The target was a DUF3310 domain-containing protein from Streptomyces.

Target sequence: MNSPAHYRQGNFEVIDIIQDSMSEEAFRGYLLGNMTKYLMRCQHKHQDGGSQDLRKLIWYANKYVETMAPA

Starting minibinder sequence: SEEEEKEEEKKELEAKIKNILKDMAKKQIEFREKIKELLEEGDEEELEEVIDEATKVLIKKALKLQKLAKKLLKLQ

Here is the predicted structure of the unmutated complex.
Amino acid sequence: MNSPAHYRQGNFEVIDIIQDSMSEEAFRGYLLGNMTKYLMRCQHKHQDGGSQDLRKLIWYANKYVETMAPA
Amino acid sequence: SEEEEKEEEKKELEAKIKNILKDMAKKQIEFREKIKELLEEGDEEELEEVIDEATKVLIKKALKLQKLAKKLLKLQ
């Protein structure tokens, strides 16, 4: 089993497991925590100037909007 | 210089994003506590209004945060 690619196939992405394991409010707190984490990390300037961390922050922000939007 | 102005803009965007994140975390806690109180009181109509308000406020802030982060990404 390959690690990252298999996490994104089918219905069993790691993020989906995390979301299913907690209340919607708790999951939104998790998303905010990750957005904060990646903001702090991007300030430490990796080889890409923090761009990868910012893309992750944007991803979690989009996920946050999805949790609030009507199904 | 343009490089210094760009760096200042990046720092300003980072501060705005940080402030929005702090405000969202605080708002989430405040809405949770308000909802808990309304559930205990049994005020169904005000509960629905508060949930609707929380939804609109947090979506708007998340969208603004995303927009600012995309702008910061372009400055990288």

All structures and binding effects described here were predicted by computation, and none was measured.

The first round introduced A62→R in the binder's second helix, where the alanine rested against the target's Y64. Against the target, this substitution made for a far worse predicted binder. The variant could not be placed with confidence, probably because a long, charged side chain did not fit where a methyl group had been. The starting sequence remained the working design.

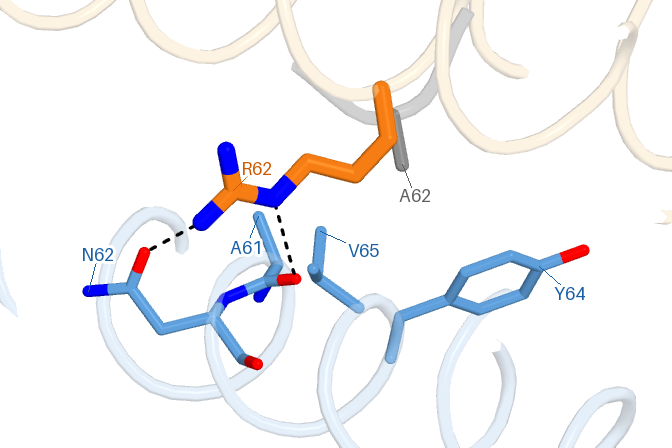
A62→R beside the target's A61, N62, Y64 and V65, with the old side chain in gray, the new one in orange and target residues in blue. Throughout, dashed lines are the polar contacts of just the one model drawn; a bond that most other predictions lack is treated as absent in the text.

The second round tested L63→F at the neighbouring position, whose leucine touched the target's V65. With this substitution included, the binder was predicted to track the working design closely. Phenylalanine met the same valine, suggesting that either hydrophobic side chain could cover it. Leucine was retained.

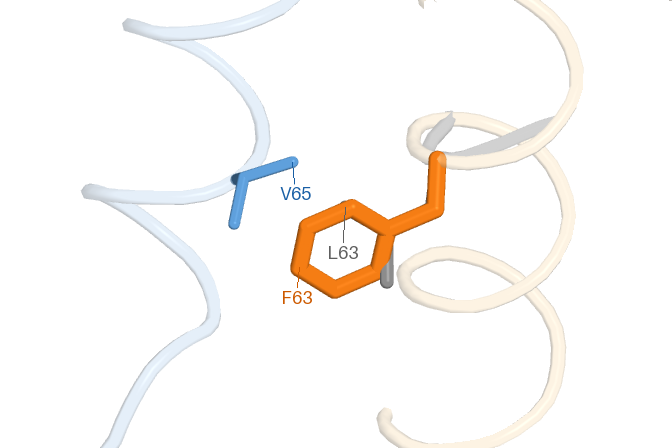
L63→F beside the target's V65.

In the third round, L21→G replaced a first-helix leucine that lay against the target's M35 and T36. Introducing it brought a steep decline in predicted binding, and it was discarded. No reliable bound arrangement emerged. Glycine has no side chain and favors helices poorly, so it may have both emptied a hydrophobic contact and destabilized the helix.

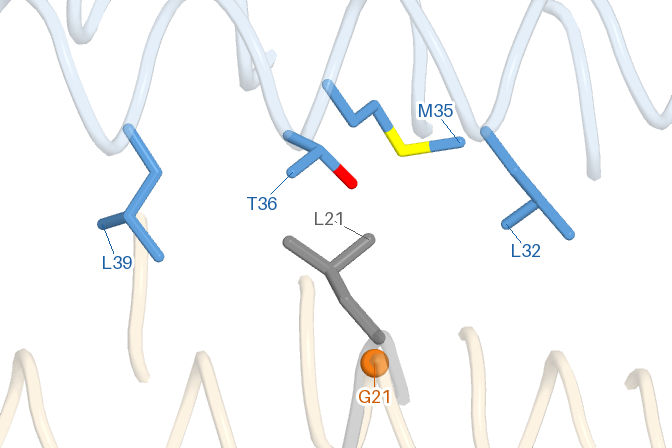
L21→G, laid onto the earlier design's pose, with the target's L32, M35, T36 and L39.

The fourth round made Q28→D in the first helix, where the glutamine formed a hydrogen bond with the target's Y64. When it was introduced, the prediction was tighter binding, and the variant became the working design. Aspartate gave up the hydrogen bond for a salt bridge with the target's R28, while the binder's E14 gained contact with the target's L39. Pairing a negative charge with the arginine was the likeliest source of the benefit.

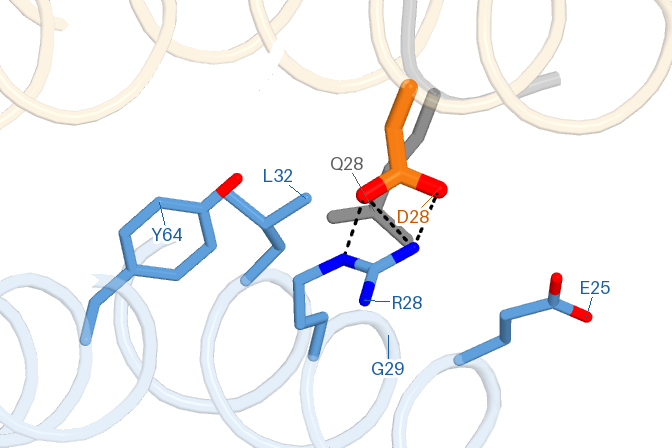
Q28→D among the target's E25, R28, G29, L32 and Y64.

The fifth round applied D28→Y to the aspartate now paired with the target's R28. In terms of predicted binding, this was a large step backward from the working design, and aspartate stayed. The model found no convincing complex. Tyrosine could not supply the negative charge, and its ring was probably also too bulky for a site that had accommodated glutamine and aspartate.

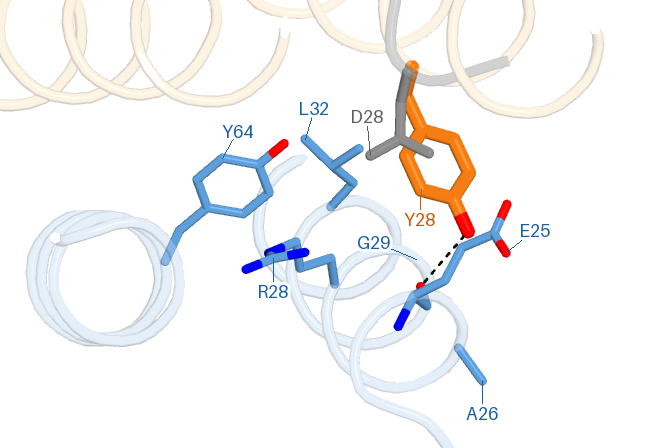
D28→Y among the target's E25, A26, R28, G29, L32 and Y64.

The sixth round introduced L63→Q at the second-helix leucine covering the target's V65. The substitution made for a much worse predicted binder and was dropped. Glutamine only grazed the valine, and the binder's Q66 lost its side-chain packing against the target's I58. Since phenylalanine had been tolerated, the position appeared to depend on hydrophobic character more than on exact shape.

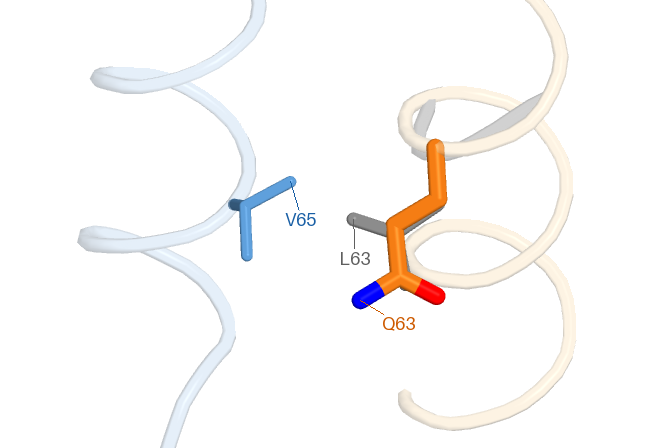
L63→Q beside the target's V65.

In the seventh round, A62→F replaced the alanine next to the target's Y64. With it included, the binder was expected to underperform the working design by a wide margin, so alanine was kept. The position of this variant on the target was left uncertain. A large hydrophobic residue had fared as badly as a large charged one, which pointed to lack of space as the shared cause.

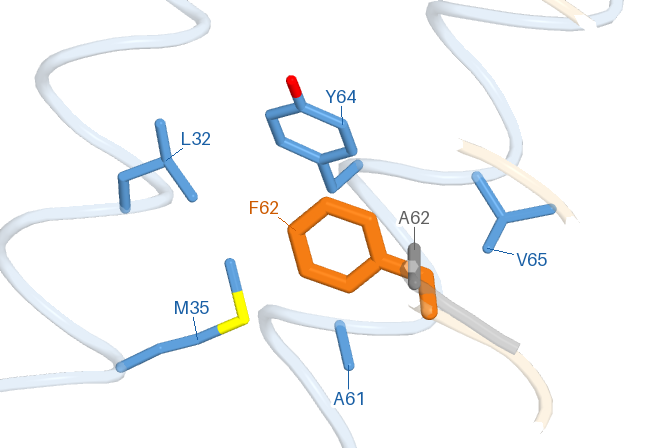
A62→F among the target's L32, M35, A61, Y64 and V65.

The eighth round tested T55→K in the second helix, where the threonine touched the target's M68. Introducing it gave an improvement in predicted binding, and it joined D28 in the working design. Lysine touched the same methionine and acquired no new partner, so the contacts did not explain the gain. Its flexible hydrocarbon stem may have fitted the methionine better, or its greater preference for helices may have steadied the binder.

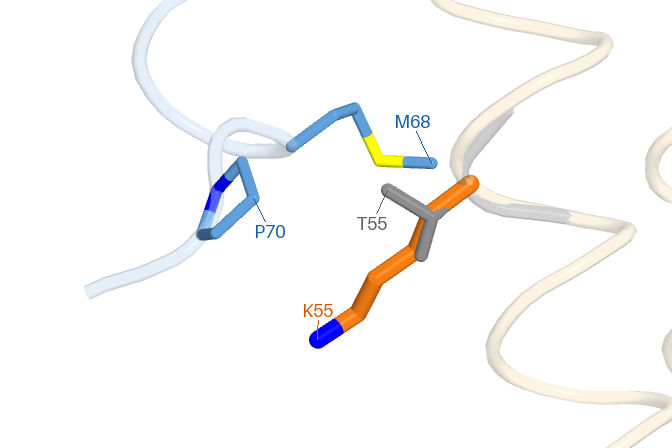
T55→K with the target's M68 and P70.

The ninth round made Q66→Y in the second helix. The glutamine lay against the target's I58, A61 and N62 and donated a hydrogen bond to the backbone of I58. With tyrosine introduced, the prediction was looser binding, and the substitution was not adopted. The ring touched the same residues but lacked the hydrogen bond. Elsewhere, the binder's L73 gained contact with the target's I58, and the binder's K18 lost contact with the target's M40. The missing backbone bond was a plausible cause, since the glutamine amide had combined close packing with a well-placed donor.

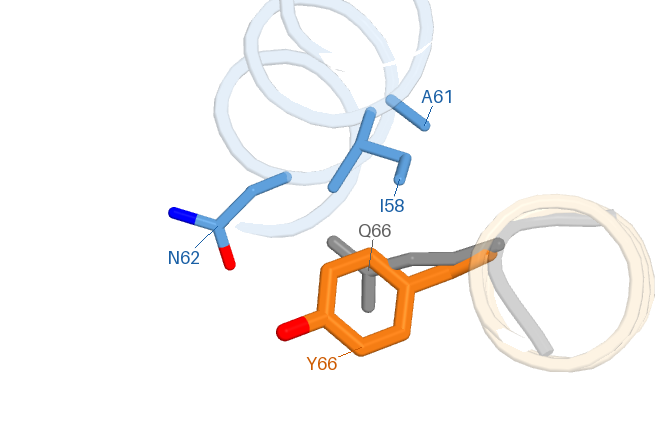
Q66→Y with the target's I58, A61 and N62.

The tenth round applied L65→K to a second-helix leucine that only brushed the target's M35, L57 and A61. In terms of predicted binding, it was a major step backward, and leucine was retained. No dependable binding geometry was obtained. Although its contacts were light, the leucine faced nonpolar residues, and lysine would probably have buried an unpaired charge among them or disturbed the packing between the binder's helices.

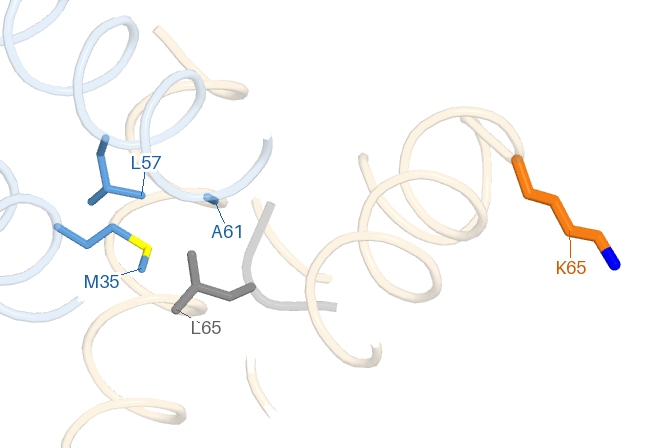
L65→K, laid onto the earlier design's pose, with the target's M35, L57 and A61.

In the eleventh round, M24→L replaced a first-helix methionine that lay against the target's L32 and Y64. The substitution made for an essentially unchanged predicted binder and was not carried forward. Leucine kept both partners, but other contacts shifted. The binder's D28 gained contact with the target's L32 and a hydrogen bond to its Y64, and the binder's A69 reached the target's L57. Meanwhile, the binder's E14 lost its hydrogen bond and packing with the target's Q43, and the binder's L58 parted from Y64. These changes may have offset one another.

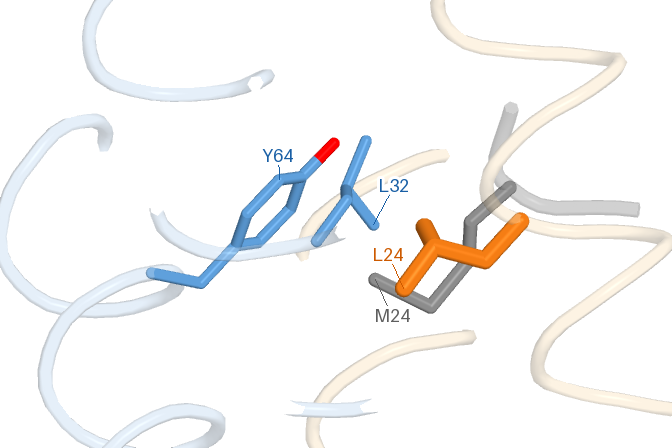
M24→L with the target's L32 and Y64.

The twelfth round introduced I59→M in the second helix, where the isoleucine touched the target's M68. With it included, the binder was predicted to underperform the working design, which kept isoleucine. Methionine preserved the contact and also reached the target's A69. The contacts therefore offered no explanation for the loss, and touching more of the target did not guarantee a better prediction.

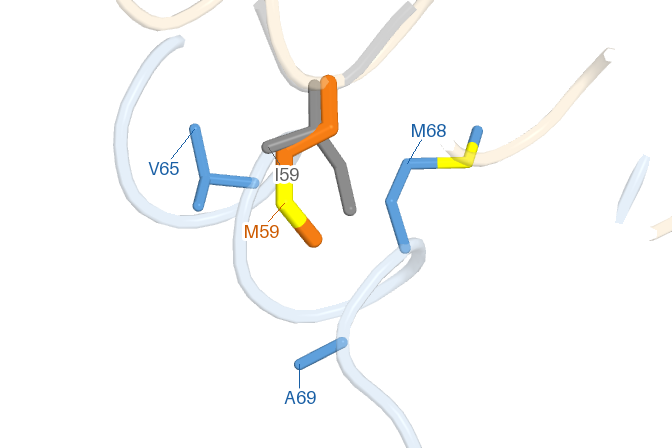
I59→M with the target's V65, M68 and A69.

The thirteenth round tested I17→K at a first-helix isoleucine resting against the target's L39. Introducing it produced a sharp decline in predicted binding, and it was set aside. The model could not settle on a bound orientation. As with the binder's L65, the likely difficulty was the cost of taking a charged group out of water and placing it against a hydrophobic surface.

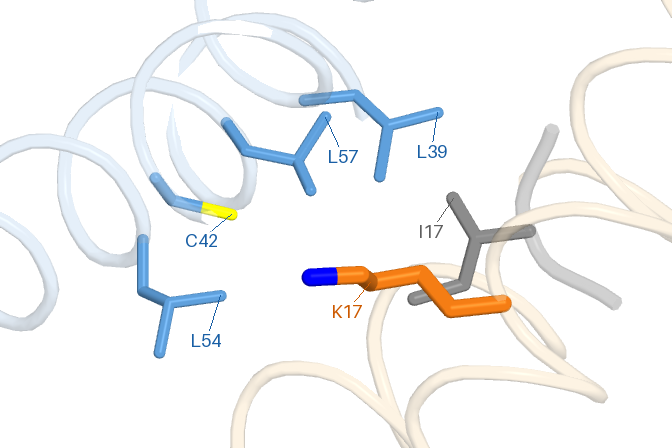
I17→K among the target's L39, C42, L54 and L57.

The fourteenth round made I59→V, shortening the side chain that touched the target's M68. When it was introduced, the prediction was roughly steady binding, and the working design stayed as it was. Valine still met the methionine, although the binder's K18 and Q66 no longer packed against the target's M40 and I58, respectively. The similar branched shape of valine was apparently an adequate substitute for isoleucine.

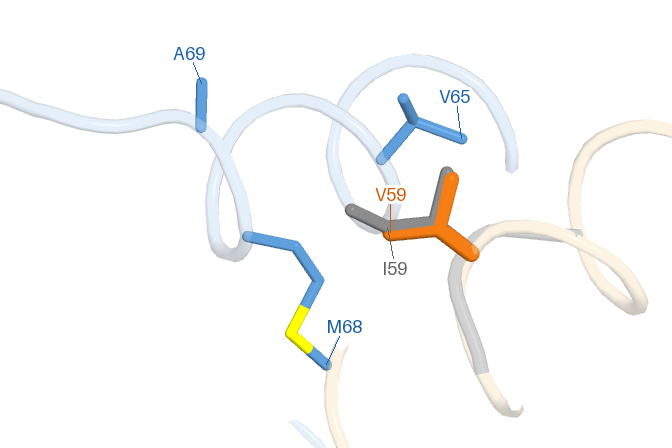
I59→V with the target's V65, M68 and A69.

In the fifteenth round, I59→R replaced the same isoleucine beside the target's M68. In terms of predicted binding, this was an improvement over the working design, and it was carried forward with D28 and K55. Arginine kept the contact with M68 and extended to the target's V65, without forming a salt bridge. Its stem may have covered both residues while its charged tip stayed in water. Length alone was an unlikely explanation, because methionine, which reached A69 instead of V65, had fared worse.

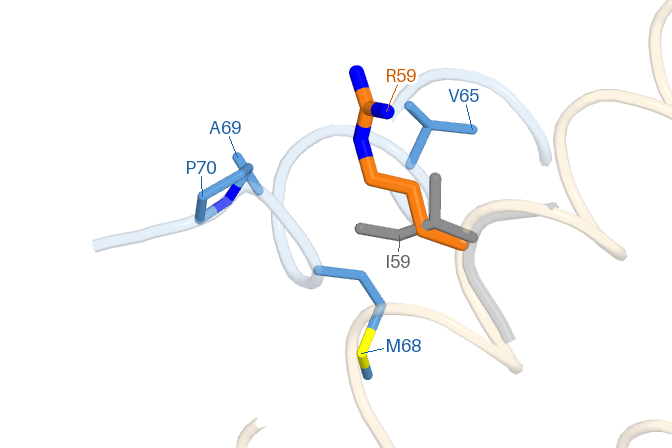
I59→R with the target's V65, M68, A69 and P70.

The sixteenth round applied A62→V to the alanine facing the target's Y64. Against the target, it made for a far worse predicted binder and was rejected. Valine touched the target's A61 and V65 as well as Y64. The binder's Q66, however, lost both its packing and its backbone hydrogen bond with the target's I58, bonding to the target's N62 instead. Together with the arginine and phenylalanine results, this suggested that even modest extra bulk disturbed the seating of the second helix.

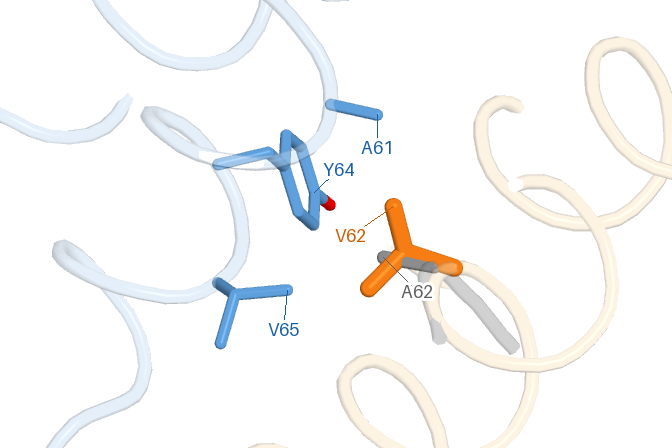
A62→V with the target's A61, Y64 and V65.

The best design overall combined Q28→D, T55→K and I59→R. It was predicted to bind far better than the starting design, with a confidently modelled interface.

Final sequence: SEEEEKEEEKKELEAKIKNILKDMAKKDIEFREKIKELLEEGDEEELEEVIDEAKKVLRKKALKLQKLAKKLLKLQ

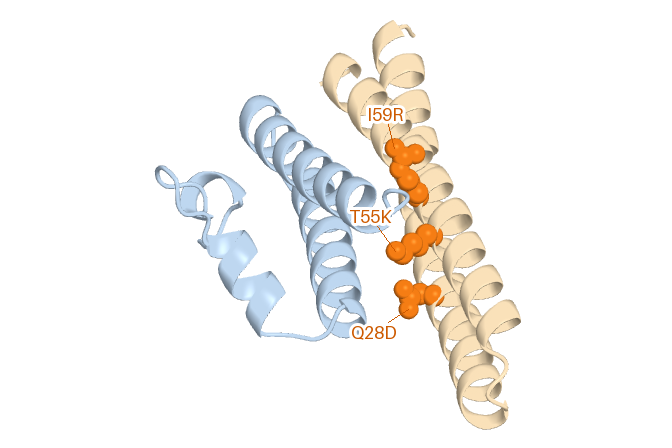
The whole final complex, with the target in pale blue, the binder in pale orange and the side chains that differ from the start as orange spheres.

Taken together, the predictions favored a hydrophobic centre contributed by both binder helices. On the first, I17 covered the target's L39, L21 met its M35 and T36, and methionine or leucine at position 24 covered its L32 and Y64. On the second, position 63 suited leucine or phenylalanine against the target's V65, position 65 favored leucine over lysine, and position 62 was best left as alanine beside Y64. The binder's L58, A69, K70, L72, L73 and Q76 extended this surface, but were not varied.

Around that centre, the predictions favored specific polar partners and long basic side chains. An aspartate at binder position 28 paired with the target's R28, and a glutamine at 66 bonded to the backbone of its I58. The binder's E14 and R32, both untested, paired with the target's Q43 and E25. Lysine at binder position 55 and arginine at 59 were preferred beside the target's M68, although the reasons were less certain. The predictions argued against lysine at binder positions 17 and 65, glycine at 21, glutamine at 63, tyrosine at 28 or 66, methionine at 59, and each larger side chain tried at 62.